# Minibinder swaps against a dinitrogenase iron-molybdenum cofactor biosynthesis domain

The target was the dinitrogenase iron-molybdenum cofactor biosynthesis domain-containing protein from candidate division Zixibacteria bacterium SM23_81.

Target sequence: MTIAVPLFGLRVSPRFDCAPDMMLVTVDGGEITSRQRFSMGQINSLARINWICQRGVDVVVCGGITRFSMRSLTNRGLQVFPWVTGDAEEIIEMFLSGRLRSGLVVEAGKRQRRWRCRGRRGNGPWVMD

Starting binder: MSKKDKEYYAYLTLTSGLENLGVSKRRSKRIARKILKEINDKTLEKIIGMSWDDVLKFVKKYL

Structure prediction before any mutation:
């Protein structure tokens, strides 16, 4: 299984669509087998999504994300955990232990929160449960 | 992170929050730049550590 995490420094990037770096984490049998960090440069959202898909990514863990990018990823069969904030390594460990939820705040919130799309027609913004 | 990096991180945070509330991309950039001109370093650090719920509450004050 391969997890993509848009990065800003050591943190999950606050925007998927503008993240300067990307970390790919490969997991086999519940164990991390590789971590690779890539500099993304100045690429648009579609090119970023294509880059992720070309590398056989199964899961995206990210911060803020547009409805277009969210839909594009899910339509290609990727699972997305959006609206996450905090230290990327701590978030990956939460994911591997089955504790990560969409909209989770690892450091500031003190309790888990879940983001979901508010609009039932698919046009609403993501909101905290 | 350097102060320049913190400001860019906060800029991305604020624009993401504003766009999530339905604010246009152009207006979101303008509001985020205004906020960053007005705040001190203490508030900048606070924004970087906010939950997304708190980010949305914070940016609503500027609408």
């Amino acid at each position: 299984m391969t997890i993509a995490v848009p990065l800003f420094g050591l943190r999950v990037s606050p925007r998927f669509d503008c993240a300067p770096d990307m970390m790919l984490v490969t997991v086999d049998g519940g164990e991390i087998t590789s971590r690779q960090r890539f500099s993304m440069g100045q690429i648009n959202s579609l090119a970023r999504i294509n880059w992720i898909c070309q590398r056989g990514v199964d899961v995206v863990v990210c911060g803020g994300i547009t409805r277009f990018s969210m839909r594009s990823l899910t339509n290609r069969g990727l699972q997305v955990f959006p609206w996450v904030t905090g230290d990327a390594e701590e978030i990956i460990e939460m994911f591997l232990s089955g504790r990560l939820r969409s909209g989770l705040v690892v450091e500031a919130g003190k309790r888990q929160r879940r983001w979901r799309c508010r609009g039932r027609r698919g046009n609403g913004p993501w909101v905290m449960d | 992170m350097s102060k320049k990096d913190k400001e860019y991180y906060a800029y991305l945070t604020l624009t993401s929050g504003l766009e999530n509330l339905g604010v246009s991309k152009r207006r979101s950039k303008r509001i985020a730049r205004k906020i960053l001109k007005e705040i001190n370093d203490k508030t900048l650090e606070k924004i970087i550590g906010m939950s997304w719920d708190d980010v949305l509450k914070f940016v609503k004050k500027y609408l």

All structures and binding effects were computed, not measured.

## 1. Y9E

Y9, in the binder's first helix, lay against the target's F8, R11 and P14 and hydrogen-bonded to R11. Predicted binding under Y9E was severely impaired, and the starting design remained the incumbent. The mutant had no reliable docked position. Glutamate could in principle pair with an arginine, but it probably made a poor substitute for a broad ring beside phenylalanine and proline.

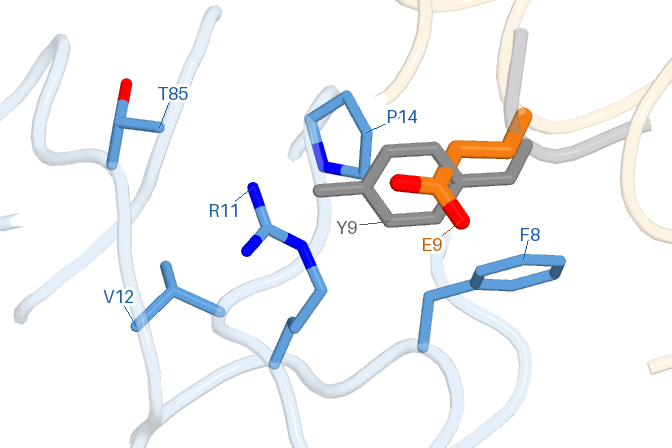
Y9E beside target F8, R11 and P14, with the old side chain gray, the new one orange and target residues blue. In every panel, a dashed line is a polar contact in that particular model; the text goes by what most predictions agree on, which may be fewer bonds.

## 2. L12R

The binder's L12, a turn further along, nestled among the target's F8, P14, R15 and C18. Our model suggested that L12R greatly hindered recognition of the target, and the swap was dropped. No dependable complex emerged. Arginine likely brought a long, charged side chain into a largely nonpolar patch, close to the positive charge of target R15.

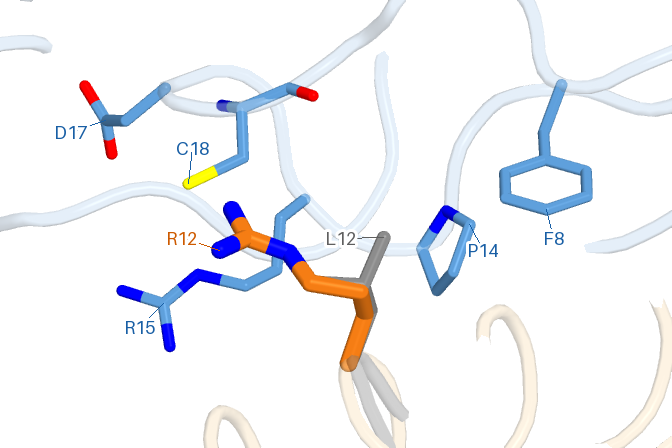
L12R laid onto the earlier pose, with target F8, P14, R15 and C18.

## 3. L21I

L21, also in the first helix, had no lasting contact with the target. With L21I made, recognition was predicted to improve, and this mutant became the incumbent.

I21 stayed off the interface too, but contacts changed elsewhere. Binder S16 gave up its hydrogen bond to the backbone of target P14 and its contact with W83, and settled against R15. Binder W52 went from resting on target T85 to hydrogen-bonding with it. The branched isoleucine may have adjusted the binder's internal packing, though the contacts did not explain the gain.

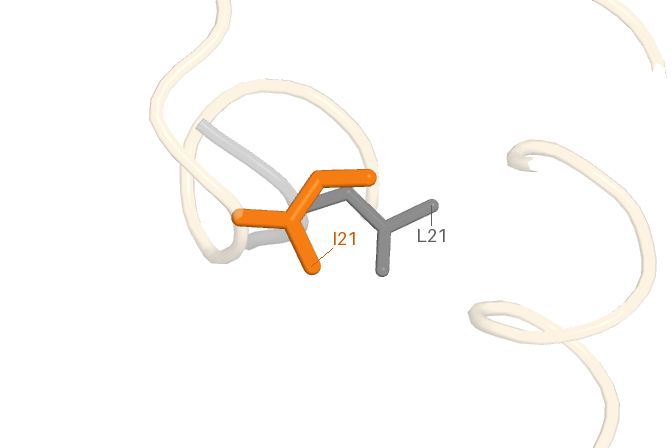
L21I, with no target residue close enough to be drawn.

## 4. G49A

G49, in the binder's third helix, only grazed the target's R11, V105 and E107. Under the G49A variant, the modelled interaction was disfavoured, so glycine stayed.

A49 brushed only target E107. Binder K25 also moved away from the like-charged target R15, which would ordinarily help. The contacts offered no clear cause for the loss, although this spot may have needed glycine's small size or backbone freedom.

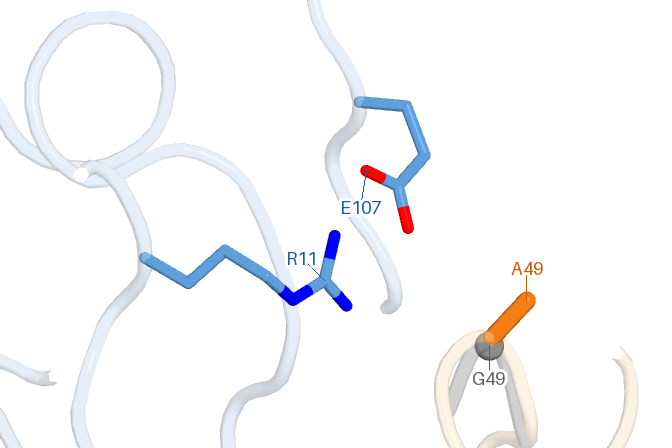
G49A with target R11 and E107.

## 5. E19T+I48G

Binder E19, in the first helix, formed a salt bridge with target R15. Binder I48, in the third, leaned on target R11 and hydrogen-bonded to it through the backbone. Computed binding under E19T+I48G was impaired, and neither swap was kept.

The pose shifted. T19 made no stable contact, while G48 kept the backbone bond but lost the packing. Binder S16 regained its original contacts, but binder D5 left target F8 and binder W52 left target G64. Losing either the charge pair or the isoleucine side chain could have been responsible.

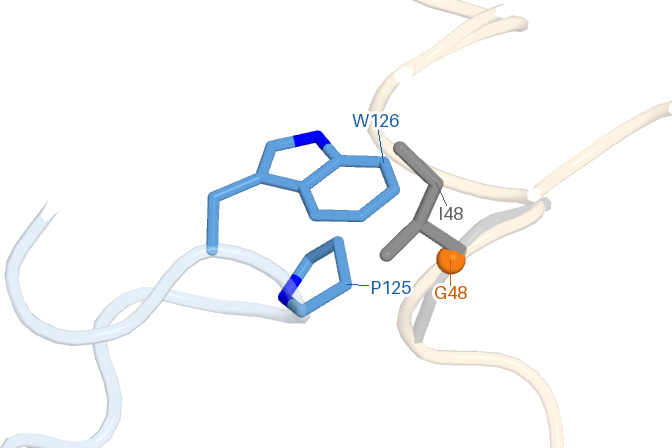
I48G with target P125 and W126, the old binder laid onto the new pose.

## 6. L12K+I48A

These swaps replaced the binder leucine lying among target F8, P14, R15 and C18 and the isoleucine resting on target R11. Our model suggested that L12K+I48A strongly hindered recognition, and the incumbent stood.

The mutant could not be placed on the target with confidence. The resemblance to L12R pointed to a positive charge at position 12 as a likely problem, but the shortening of I48 could have contributed.

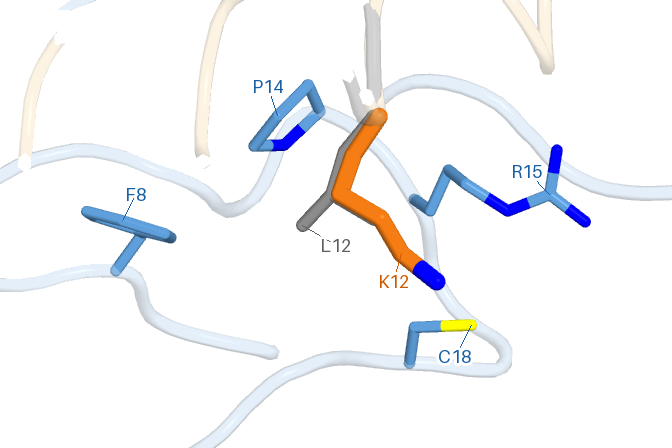
L12K laid onto the earlier pose, with target F8, P14, R15 and C18.

## 7. Y9L

This swap put a nonpolar side chain in place of the binder tyrosine that covered target F8, R11 and P14 and hydrogen-bonded to R11. With Y9L made, recognition was expected to deteriorate sharply, so tyrosine was retained.

No trustworthy pose was found. Hydrophobicity alone was apparently insufficient here, since leucine lacked the reach and flat face of the ring, as well as its hydroxyl.

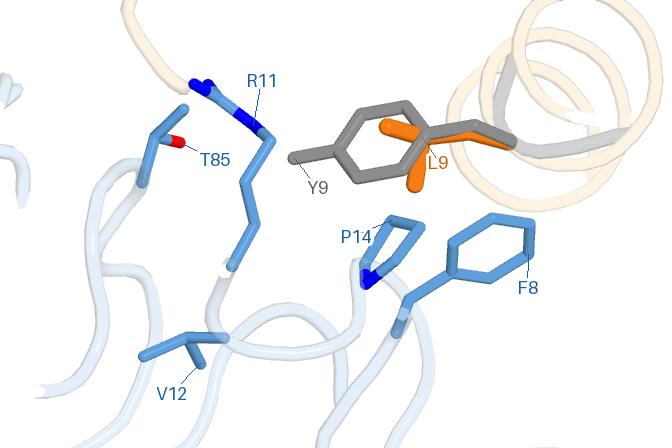
Y9L laid onto the earlier pose, with target F8, R11 and P14.

## 8. Y8R+S16A

In the binder's first helix, Y8 rested on target F8 and S16 on target R15. Under the Y8R+S16A variant, the predicted interaction was favoured. It became the incumbent, carrying L21I with it.

Binder R8 still lay against target F8, and A16 touched target W83 as well as R15. Binder W52 traded its hydrogen bond to target T85 for packing and lost touch with G64. Alanine suits a helix and a nonpolar neighbour, while arginine can lay its long stem against a ring and might complement the binder's nearby D5. Either swap, or both, could have supplied the gain.

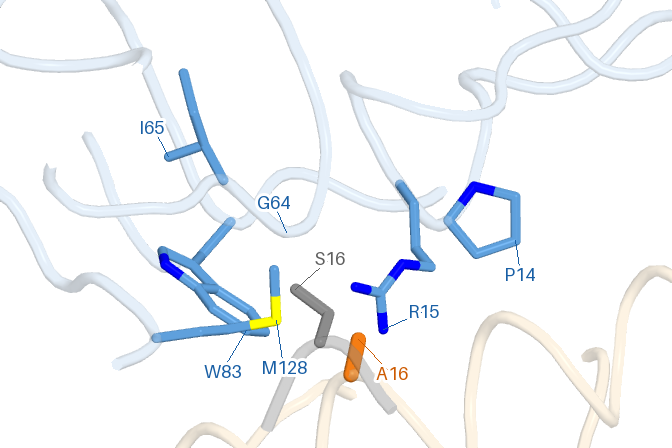
S16A with target P14, R15, G64 and W83.

## 9. D53N

D53, in the binder's fourth helix, made no persistent target contact in the incumbent. Predicted binding under D53N was essentially preserved, and the swap was not adopted. N53 formed a hydrogen bond to the backbone of target V105. A bond at the edge of an interface competes with water, which may be why it added nothing evident.

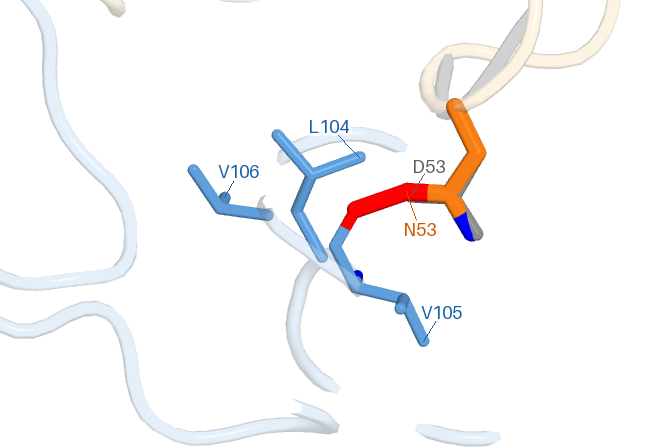
D53N with target L104, V105 and V106, the old binder laid onto the new pose.

## 10. A16V+E19K

Binder A16 sat against target R15 and W83, and binder E19 was paired with the same arginine. Our model suggested that A16V+E19K badly hindered recognition, and both swaps were discarded.

V16 kept alanine's partners, but K19 found none. Target R15 also lost its contact with binder L12 and its hydrogen bond with binder T15. The charge reversal plausibly unsettled the arginine, though crowding by valine could not be excluded.

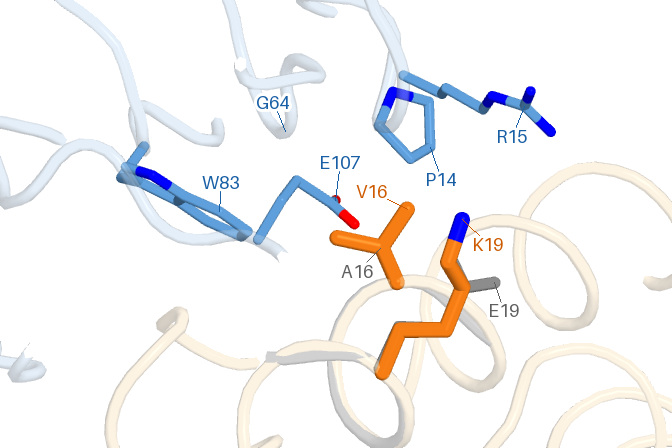
A16V+E19K with target P14, R15 and W83, the old binder laid onto the new pose.

## 11. E19P

Here the binder glutamate bridging to target R15 was replaced on its own. With E19P made, recognition was predicted to deteriorate greatly, leaving the incumbent in place.

P19 had no regular contact, and the pose moved. Binder W52 lost its packing on target V84 and T85 and its bond to the V84 backbone, gaining a hydrogen bond to T85. Proline removed the charge and probably also strained the first helix, since it cannot donate a backbone hydrogen bond.

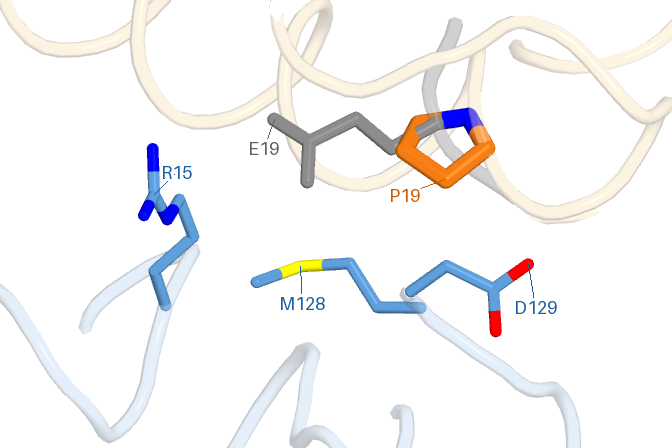
E19P with target R15, M128 and D129.

## 12. Y9L+T15I

Binder Y9 lay across target F8, R11 and P14 and bonded to R11, while T15, in the same helix, hydrogen-bonded to target R15. Under the Y9L+T15I variant, the computed interaction was heavily disfavoured, and the pair was rejected.

The binding mode was left uncertain. Isoleucine could not supply threonine's hydrogen bond, but Y9L alone had been just as disruptive in an earlier incumbent, so little could be inferred about position 15.

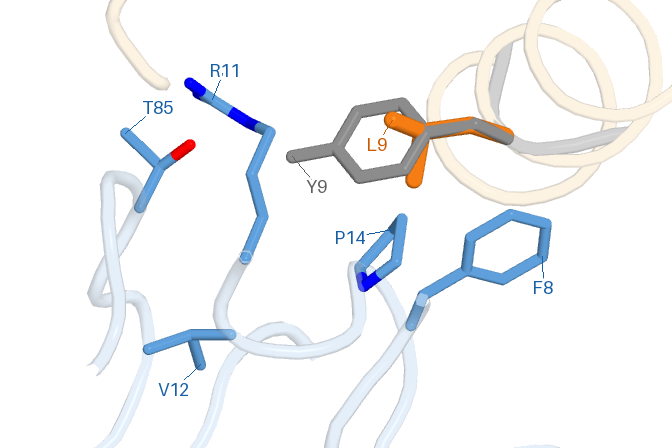
Y9L laid onto the earlier pose, with target F8, R11 and P14.

## 13. Y9G+D54Q

This mutant removed the binder's ring from target F8, R11 and P14 and changed D54, a fourth-helix residue with no sustained target contact. Modelled binding under Y9G+D54Q was severely impaired, and the incumbent was unchanged.

G9 merely skimmed target F8 and P14, and Q54 remained unengaged. In the shifted pose, binder A16 lost target W83, and binder W52 left target V84 while picking up G64 and a hydrogen bond to T85. The missing ring was the likelier cause, although D54Q was not tested alone.

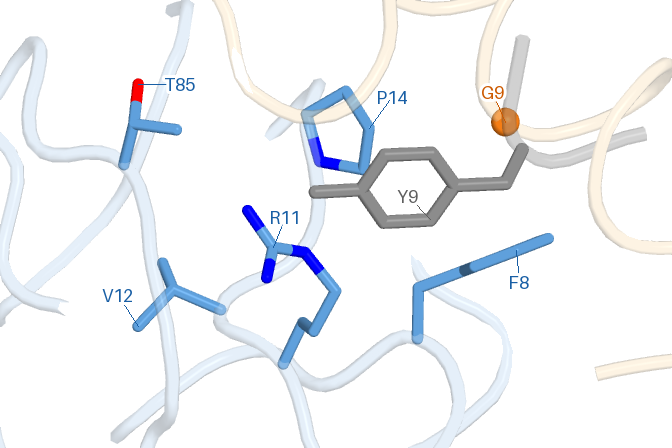
Y9G with target F8, R11, P14 and T85.

## 14. Y9F+D53S

Binder Y9 offered target F8, R11 and P14 its ring and also hydrogen-bonded to R11, whereas binder D53 had no fixed partner. Our model suggested that Y9F+D53S did not appreciably affect recognition, so neither swap was carried forward.

F9 kept the same packing without the hydrogen bond, and S53 did not engage the target. Set beside the glutamate, leucine and glycine mutants, this implied that the aromatic ring mattered much more than the hydroxyl.

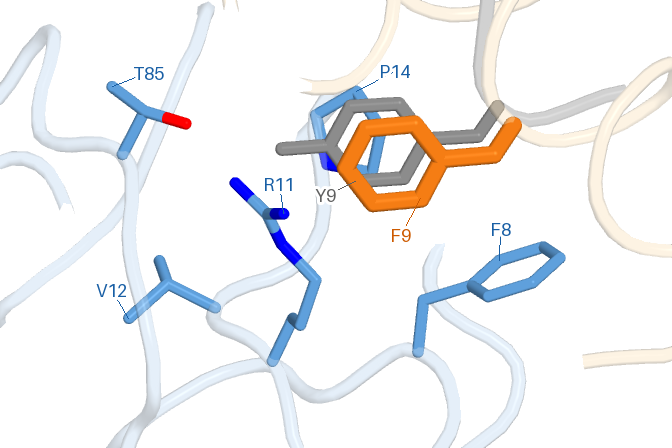
Y9F with target F8, R11 and P14.

## 15. A16G

The methyl group of binder A16 lay against target R15 and W83. With A16G made, recognition was expected to deteriorate, and alanine was kept. G16 made only glancing contact with those residues. Removing the methyl probably left a small gap and made the helix more flexible.

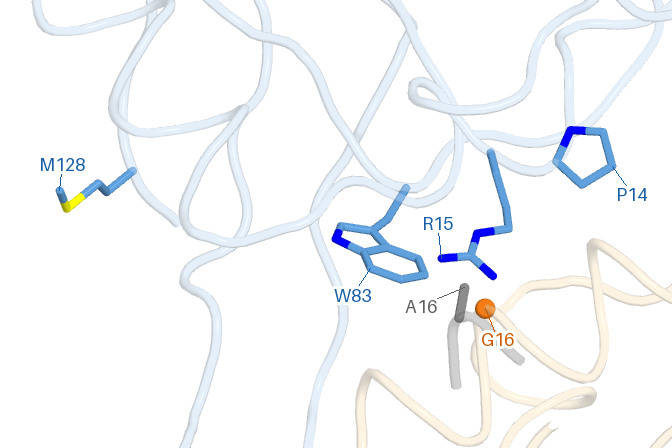
A16G with target P14, R15 and W83.

## 16. D53Y

A large aromatic residue replaced binder D53, which had no steady hold on the target. Under the D53Y variant, the predicted interaction was largely unaffected, and aspartate stayed. Y53 just brushed target G103. As with asparagine and serine, the side chain seemed too peripheral to matter much.

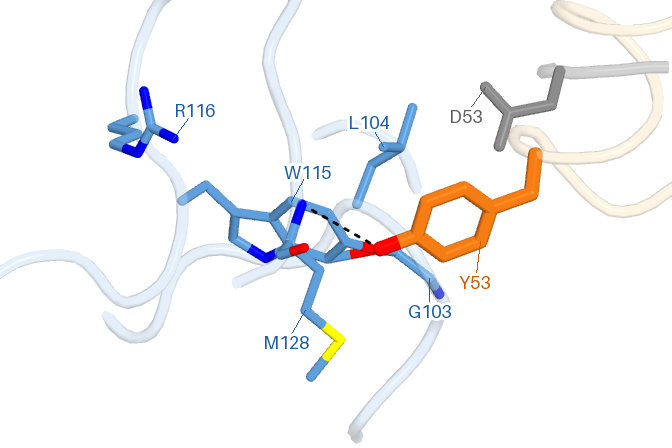
D53Y with target G103, L104 and W115.

## 17. E19D

This swap shortened the binder's salt-bridge partner for target R15 by one methylene group. Predicted binding under E19D was impaired, and glutamate was retained.

D19 still formed the salt bridge, so the contacts alone did not account for the loss. Aspartate's shorter reach may have worsened the geometry, and it is also less suited to a helix than glutamate.

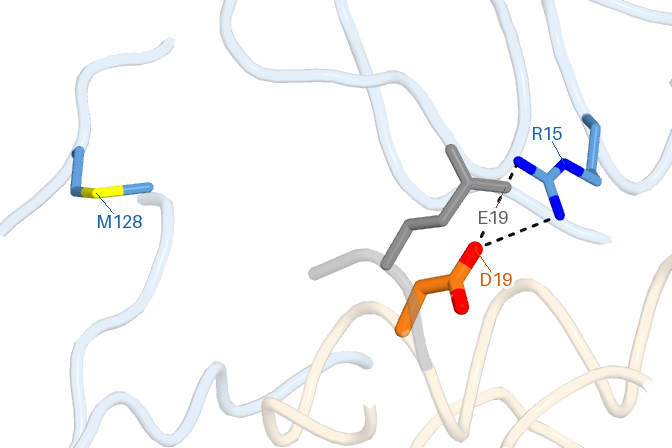
E19D with target R15 and M128.

## The final design and what the target wanted

The best design was Y8R+S16A+L21I. It had a confidently modelled interface and was predicted to bind far better than the starting design.

Final binder: MSKKDKERYAYLTLTAGLENIGVSKRRSKRIARKILKEINDKTLEKIIGMSWDDVLKFVKKYL

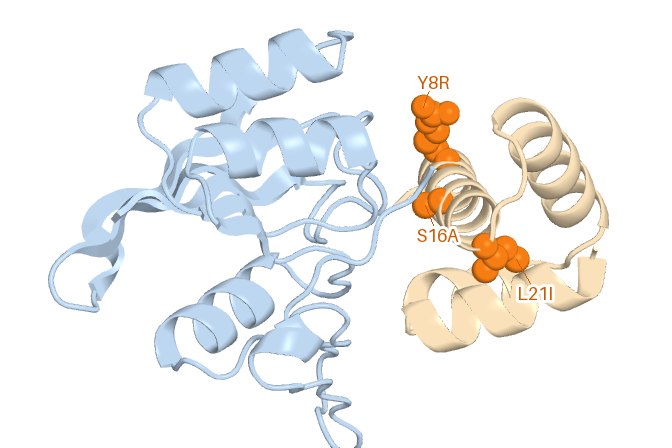
The final complex, with the target pale blue, the binder pale orange and the side chains that differ from the start as orange spheres.

The predictions favoured a first helix that covered the target's loop residues F8, R11, P14, R15 and C18. Binder position 9 needed an aromatic ring, either tyrosine or phenylalanine, and position 12 did best with its nonpolar leucine. Around target R15, the preferred arrangement was glutamate at binder position 19, a small alanine at 16 that also reached target W83, and the hydrogen-bonding T15, whose own contribution was never isolated.

Further along the binder, I48 bonded to target R11 through its backbone, and glycine was preferred to alanine at 49. Binder W52 lay across target P14, W83, V84 and T85, although it was never swapped. Arginine suited position 8 alongside S16A, isoleucine helped indirectly at 21, and position 53 tolerated varied side chains without benefit.

The predictions argued against losing the ring at binder position 9, putting a positive charge at 12, using glycine at 16, and replacing the glutamate at 19, whether with proline or even with aspartate.